# Engineering a nanobody against Thermanaerovibrio acylphosphatase

The target was acylphosphatase from Thermanaerovibrio, a small enzyme that hydrolyses acyl phosphates. The site combined the charged face of a helix with the edge of a neighbouring β-strand.

Target sequence: MTLSCGDEKVALRVLVRGRVQGVGFRHFVHMKAAELGLSGFVRNVGEDQVEALLVGPRSAVEAAVEATSRGPRWSRVDQLSTQPVPLEACEDGPFRVLTSI

Starting nanobody (VHH) sequence: QVQLQESGGGLVQAGGSLRLSCAASGQTFSLKTMGWFRQAPGKEREFVALIDFDRGTKYYADSVQGRFTISRDNAETTVYLQMNSLKPEDTAVYYCAAARRYTRLYSDRMDYWGQGTQVTVSS

Structure prediction before any mutation:
């Protein structure tokens, strides 16, 4: 699954907990992921979580995680968990905002 | 130049707790993140937990979320890993790691490593 010298393609599921709903968080993540050329998605989960799947070069995924950990104005990220995902389970294409679950 | 020294590993029964410590010395002002990776026999070294020094944001592998807590001593460059509800699958050598950049979730992105401390969880 290596796509380039020194910056392999990865997929990372990220779950963010805090005051992250109703503050433009999904839009923020969407814009950042698009800026970084990532595939994947973002959605609200429950009352206080945002889930994202970030797919792309490791350096871009790490930058997206850093941006997500800071969030937009008015948000508060208390903690963030990660889970590697096999690339075979991921679709290419533009980053999407999915319906809440 | 930064040196990392782990302590606190050992043998514990399943369901028990351990607290790991990592003290950093040397040019520690350059550090932006510190935390823990682990390596079980025959497996790759994997991310466990990190704390960034900017906002104190805590990052966890999903497999330890809710059971492990990373924290930092405000006065010193020392991080701790409180490991609760330990399971046999947590058995590994735990390595302290540090980086001069934020959000370094992969082992090859870390700048400094400790020698490792063994954690063994018996069933």
């Amino acid at each position: 699954m290596t796509l380039s010298c020194g910056d392999e393609k990865v997929a990372l599921r990220v779950l963010v907990r805090g005051r992250v709903q109703g503050v433009g968080f999904r839009h923020f993540v969407h814009m950042k992921a698009a800026e970084l050329g990532l595939s994947g998605f973002v959605r609200n989960v429950g009352e206080d979580q945002v889930e994202a799947l970030l797919v792309g070069p490791r350096s871009a995924v790490e930058a997206a995680v850093e941006a997500t950990s800071r969030g937009p104005r008015w948000s508060r990220v208390d903690q963030l968990s990660t889970q590697p995902v096999p690339l075979e389970a991921c679709e290419d294409g533009p980053f999407r905002v999915l319906t809440s679950i | 130049q930064v040196q990392l020294q782990e302590s606190g590993g050992g043998l514990v029964q399943a369901g028990g707790s351990l607290r790991l410590s990592c003290a950093a010395s040397g040019q520690t002002f350059s550090l932006k993140t510190m935390g823990w990776f682990r390596q079980a026999p025959g497996k790759e070294r994997e991310f466990v937990a990190l704390i960034d020094f900017d906002r104190g944001t805590k990052y966890y592998a999903d497999s330890v979320q809710g059971r492990f807590t990373i924290s930092r001593d405000n006065a010193e460059t020392t991080v701790y890993l409180q490991m609760n509800s330990l399971k046999p699958e947590d058995t590994a050598v735990y390595y302290c790691a540090a980086a001069r950049r934020y959000t370094r979730l992969y082992s090859d992105r870390m700048d400094y490593w400790g020698q490792g401390t063994q954690v063994t969880v018996s069933s």

All structures and binding outcomes here were predicted by computation rather than measured. Residues are numbered sequentially along each chain, without an antibody numbering scheme.

In the starting model, binder residues K58, Y60 and D62 formed backbone hydrogen bonds with the target strand at L80 and T82. The binder's CDR2 and CDR3 loops met the target helix from R58 to R70. Each round tested a mutation on the working design, meaning the best design up to that point.

## CDR2 and CDR3 along the helix

In round 1, with R55→P in CDR2, predicted binding weakened sharply. The arginine had rested against target R70 and hydrogen-bonded to its backbone, whereas the variant could not be placed reliably. Proline cannot donate that bond and restricts the loop's backbone, and either effect may have mattered. R55 was retained.

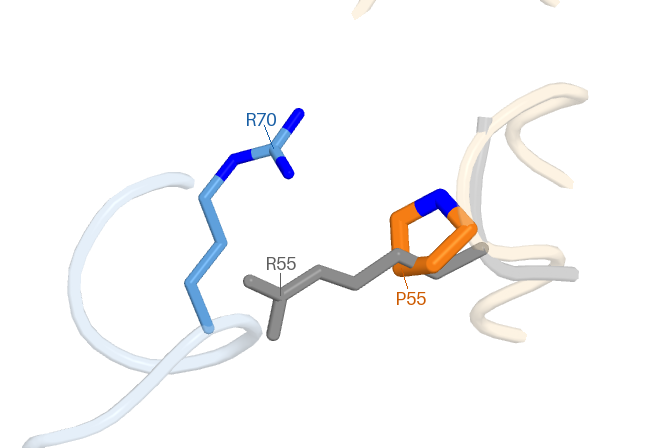
R55→P overlaid on the earlier pose beside target R70, with the old side chain gray, the new one orange and the target blue. Only one of the repeated predictions is pictured each time, with dashes for its possible hydrogen bonds; the text follows the consensus of the predictions, so the two can differ.

With R109→D introduced into CDR3 in round 2, predicted affinity fell steeply. R109 had formed a salt bridge with target E62, despite lying near the positive target R58. The variant had no dependable pose and was discarded. Aspartate probably turned the attraction to E62 into repulsion.

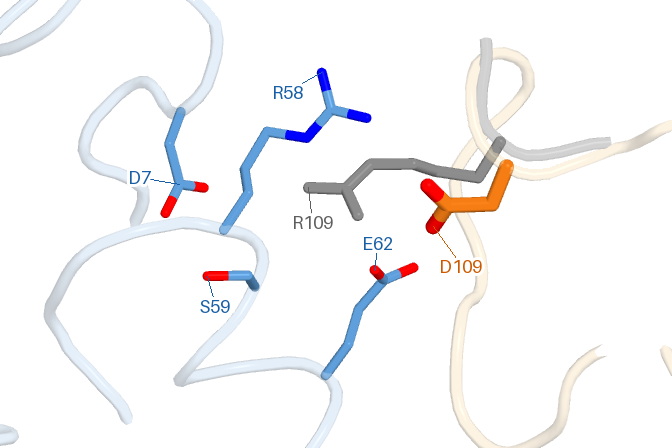
R109→D overlaid on the earlier pose, with target D7, R58, S59 and E62.

In round 3, the T57→Q variant's affinity was estimated to be far lower than that of the working design. This CDR2 threonine had only grazed target S69, so lost contacts hardly explained why no convincing complex emerged. The longer polar side chain may have fitted poorly, and it was not kept.

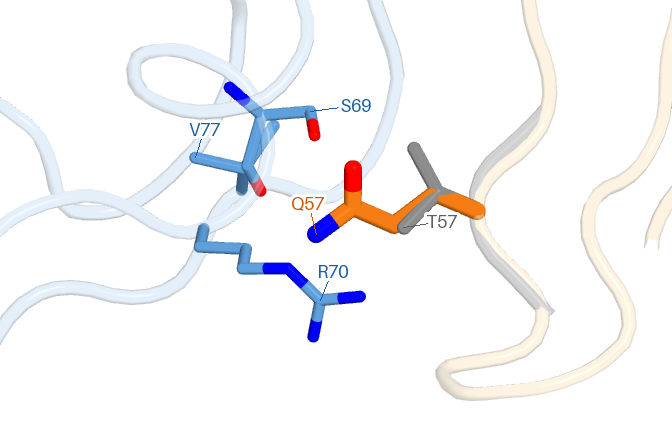
T57→Q overlaid on the earlier pose, with target S69, R70 and V77.

When the binder took on T103→Y in round 4, its engagement was predicted to be severely impaired. T103, in CDR3, had nestled against target V65 and E66. The variant's placement was uncertain, perhaps because an aromatic ring needed more room than the helix allowed. Threonine stayed.

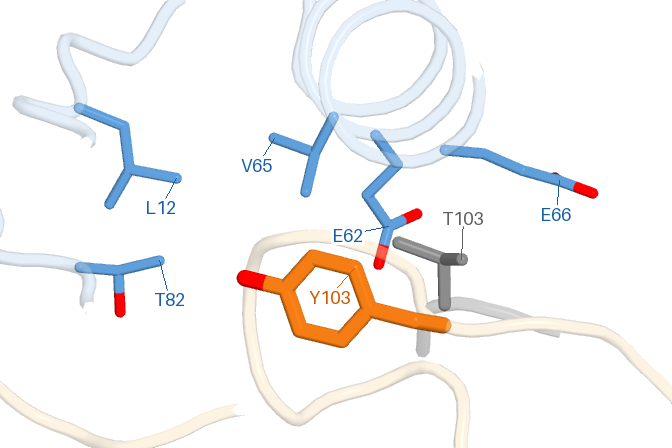
T103→Y overlaid on the earlier pose, near target E62, V65 and E66.

R55→Q, in round 5, seemed to hurt modelled binding badly and was dropped. Arginine's contacts with target R70 gave way to an unresolved pose. Glutamine can donate hydrogen bonds and leaves the backbone flexible, so those properties alone were apparently insufficient here.

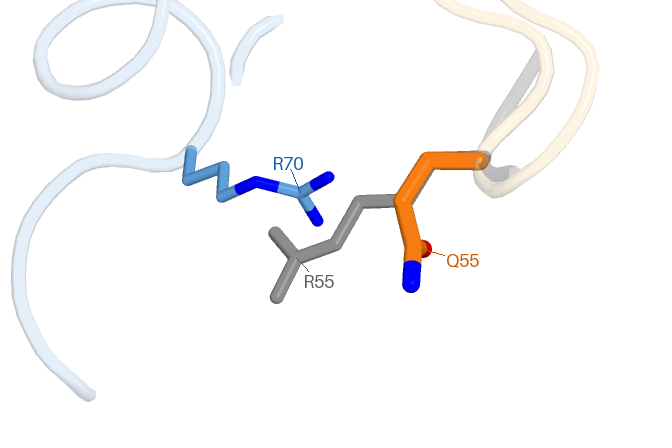
R55→Q overlaid on the earlier pose, beside target R70.

With Y106→D in round 6, computed binding weakened greatly. The CDR3 tyrosine had lain against target R58 and E62, and no reliable pose remained without it. Aspartate probably removed useful packing surface while bringing negative charge near E62. The working design was unchanged.

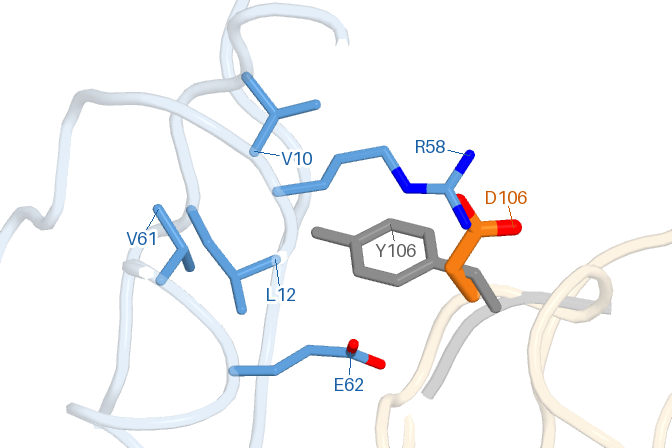
Y106→D overlaid on the earlier pose, near target V10, R58 and E62.

With R104→D introduced in round 7, predicted affinity dropped steeply. This CDR3 arginine had formed a salt bridge with target E62. The variant could not be positioned with confidence and was rejected. Repulsion between the new aspartate and E62 was a plausible cause.

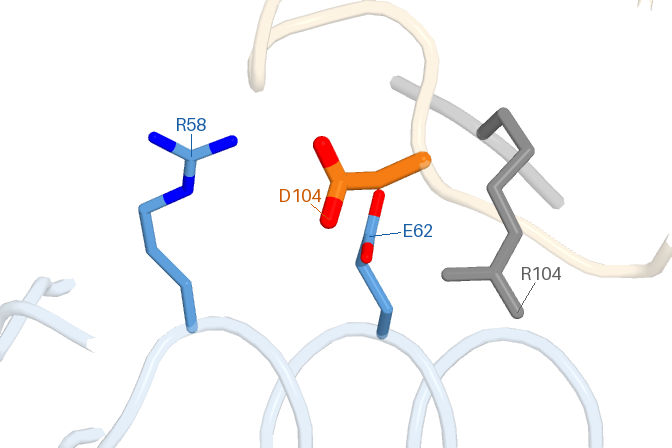
R104→D overlaid on the earlier pose, with target R58 and E62.

In round 8, the R104→A variant's affinity was estimated to be higher than that of the working design. Alanine gave up the bridge to target E62 and made no lasting contact, while binder T57 gained a hydrogen bond to the backbone of target V77. The bridge thus appeared dispensable, suggesting that round 7 had suffered from the aspartate itself. R104→A was carried forward.

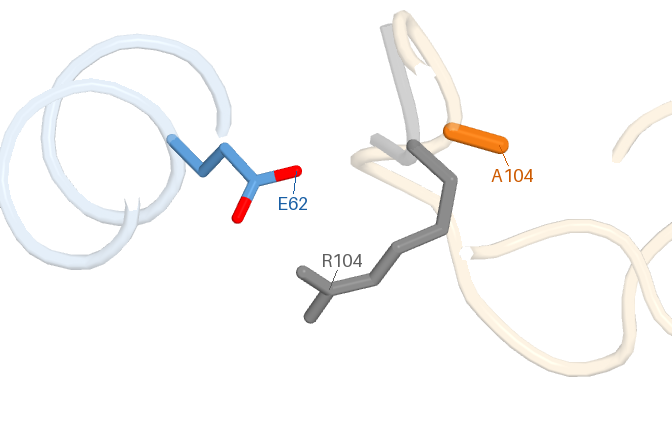
R104→A beside target E62.

When the binder took on D108→S in round 9, its engagement was expected to be greatly impaired. D108, in CDR3, had formed a salt bridge with target R58, and the variant had no trustworthy pose. A neutral hydroxyl probably could not replace that charge pairing, so aspartate stayed.

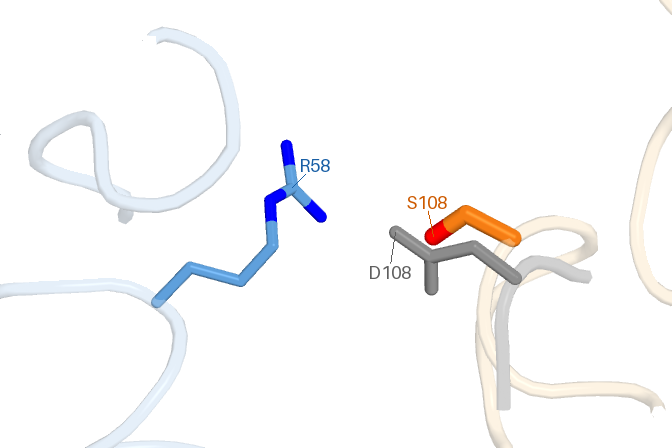
D108→S beside target R58.

## CDR2 at the helix end and strand edge

R55→K, in round 10, seemed to help predicted binding and joined the working design. Lysine only brushed target R70, giving up arginine's packing and its hydrogen bond to the backbone, so the contacts did not explain the gain. Alongside proline and glutamine, the result suggested that a positive charge was useful here and that lysine carried it in a better-tolerated shape.

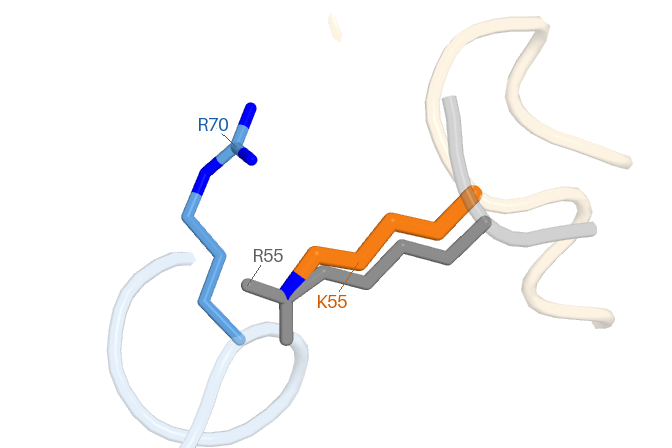
R55→K beside target R70.

With K58→T in round 11, modelled binding weakened. The backbone of this CDR2 lysine had paired with target D78 and L80. Threonine kept the L80 pairing but hydrogen-bonded differently to the D78 backbone, and binder Q65 gained a hydrogen bond to target Q79. The altered strand pairing may have outweighed that gain, and K58 was retained.

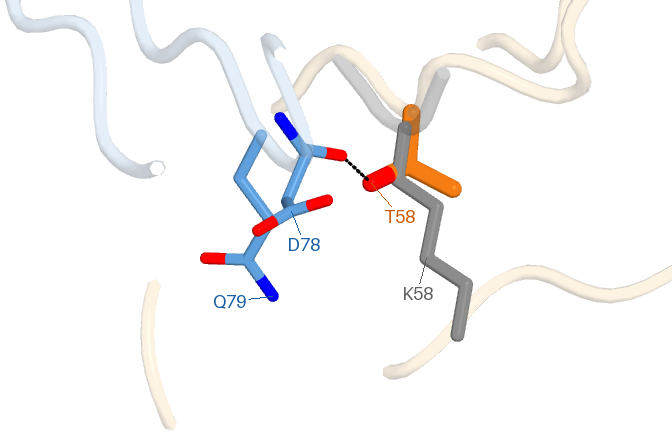
K58→T with target D78 and Q79.

With T57→W introduced in round 12, computed affinity fell sharply. Threonine had been in light contact with target S69, V77 and D78, while the variant found no settled pose. The indole was probably too bulky for the space between helix and strand, and the mutation was set aside.

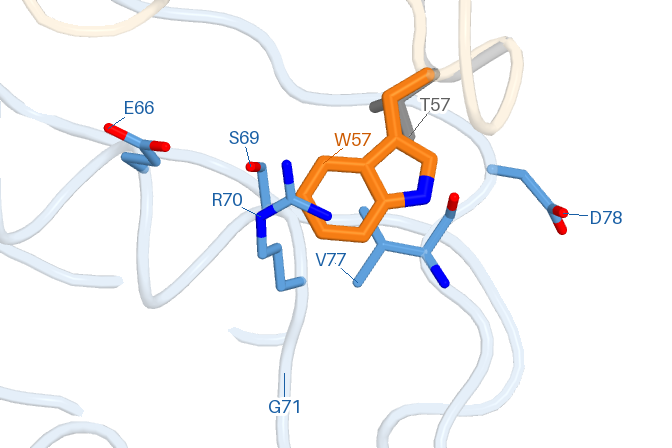
T57→W overlaid on the earlier pose, near target S69, R70, V77 and D78.

## CDR3 on the helix face

In round 13, the D108→Y variant's affinity was estimated to be far below that of the working design. Removing the salt-bridge partner of target R58 again left the complex poorly defined. Since neither a small nor a large neutral residue had served, negative charge seemed to be the requirement. D108 stayed.

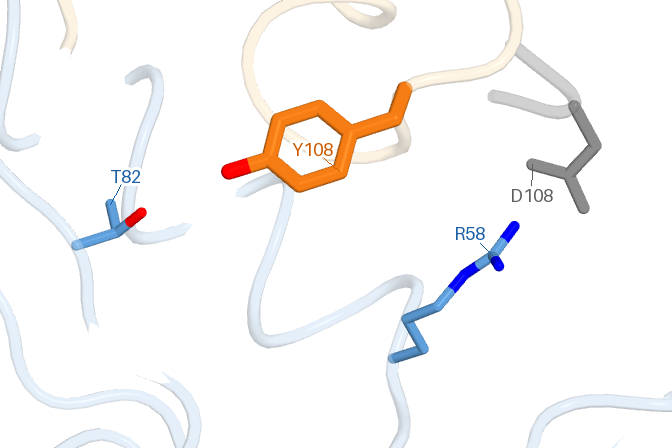
D108→Y overlaid on the earlier pose, with target R58 and T82.

When the binder took on T103→V in round 14, its predicted engagement was strongly impaired. Threonine had leaned on target E66, but valine held no consistent contact and was not kept. The two are similar in size and shape, which pointed to the hydroxyl as the useful feature beside this acidic residue.

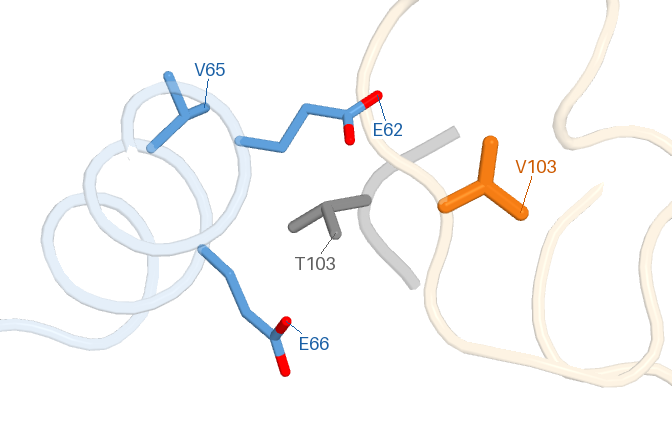
T103→V with target E62, V65 and E66.

Y106→V, in round 15, appeared to hurt computed binding severely and was rejected. Tyrosine's packing against target R58 and E62 gave way to an uncertain pose. Valine added no charge, so the loss of the broad ring was the simplest explanation shared with Y106→D.

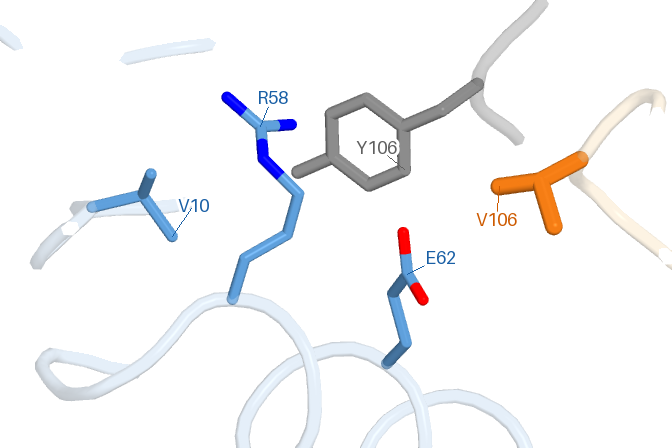
Y106→V with target V10, R58 and E62.

## The helix–strand junction and the helix's charged residues

With T57→S in round 16, predicted binding weakened greatly. Of threonine's light contacts with target S69, V77 and D78, serine kept only S69. Binder K58 lost its backbone bond to target D78, and binder Y60 lost its packing against target Q79. New contacts from binder Y59 to target V65 and from binder Q65 to target Q79 did not compensate. Threonine, whose methyl group may have helped seat this segment, was retained.

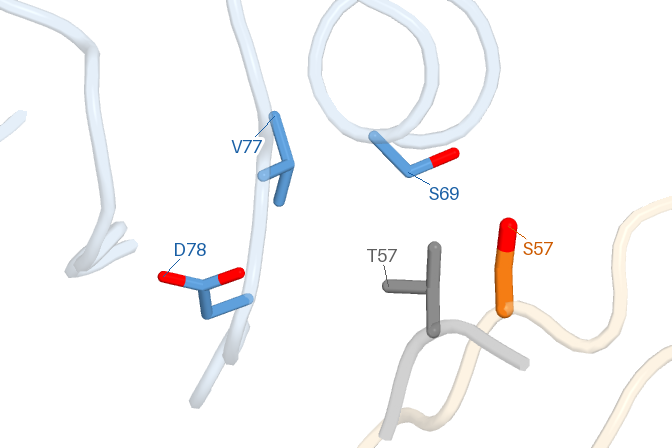
T57→S with target S69, V77 and D78.

With R109→N introduced in round 17, modelled affinity fell steeply. A hydrogen bond to target E62 replaced arginine's salt bridge and packing there. Together with R109→D, this suggested a need for both reach and positive charge, and arginine stayed.

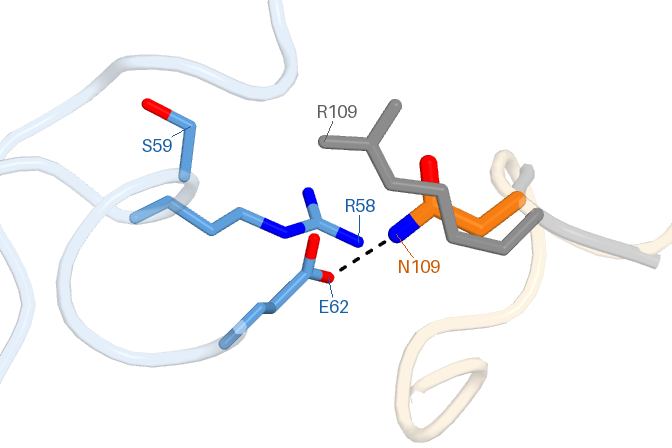
R109→N with target R58, S59 and E62.

In round 18, the T57→I variant's affinity was estimated to be higher than that of the working design. Isoleucine settled against target S69 and V77, which threonine had only skimmed. Binder L105 gained packing against target T82, while binder T103 lost its packing against target E66. Isoleucine keeps threonine's β-branch and adds nonpolar surface, so it probably filled a space that serine, glutamine and tryptophan had fitted poorly. T57→I was carried forward.

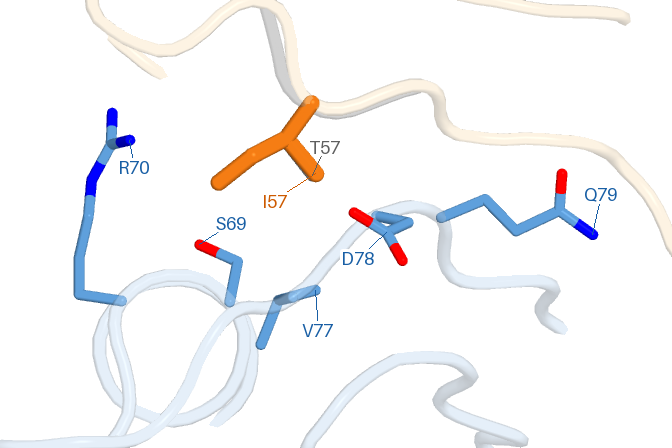
T57→I with target S69, R70, V77, D78 and Q79.

When the binder took on Y102→R in round 19, its engagement was predicted to be enhanced. The CDR3 tyrosine had rested against target R70. Arginine kept that contact despite the like charge, and added a salt bridge to target E66 and a hydrogen bond to target S69. Binder T103 regained its packing against E66 and also hydrogen-bonded to it. These gains apparently outweighed the loss of binder D54's salt bridge to target R70 and binder L105's contact with target T82. The mutation was kept.

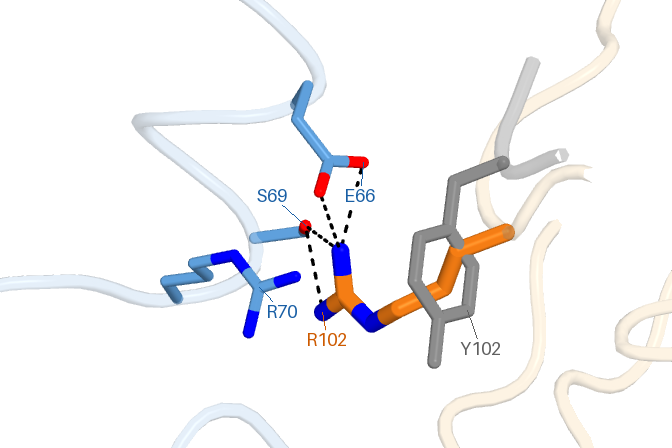
Y102→R with target E66, S69 and R70.

## The interface as a whole

The best design carried R55→K/T57→I/Y102→R/R104→A. Its predicted binding was far better than that of the starting nanobody, and its interface was modelled with confidence.

Final sequence: QVQLQESGGGLVQAGGSLRLSCAASGQTFSLKTMGWFRQAPGKEREFVALIDFDKGIKYYADSVQGRFTISRDNAETTVYLQMNSLKPEDTAVYYCAAARRRTALYSDRMDYWGQGTQVTVSS

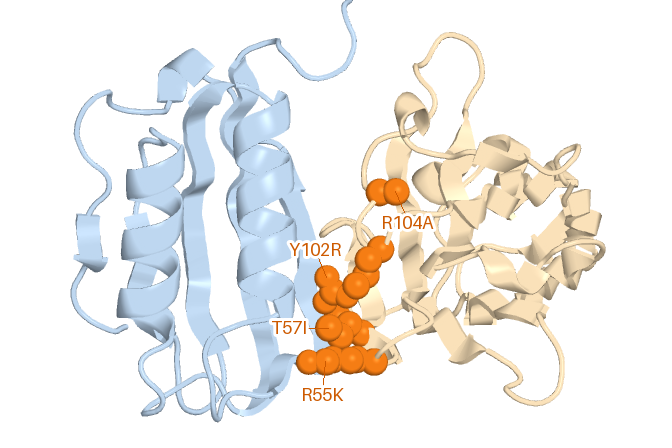
The final complex, with the target pale blue, the binder pale orange and the side chains of R55→K/T57→I/Y102→R/R104→A as orange spheres.

Along the target strand, the predictions favored backbone pairing from binder K58, Y60 and D62 to target D78, L80 and T82. Between strand and helix, they favored a medium-sized, branched, nonpolar residue at binder position 57. Binder Y59 lay against target S69 and L80, and binder L105 against target V65, although neither was mutated.

Along the helix, the predictions favored complementary charges: binder D108 opposite target R58, and binder R109 and R102 opposite target E62 and E66, respectively. They also preferred a broad aromatic ring at binder position 106, a small hydroxyl-bearing residue at 103, alanine at 104 and lysine at 55.

The binder changes they disfavored were acidic residues near target E62, loss of charge at 55, 108 or 109, a small residue at 106, a bulky or purely nonpolar one at 103, threonine at 58, and a very small, very large or long polar side chain at 57.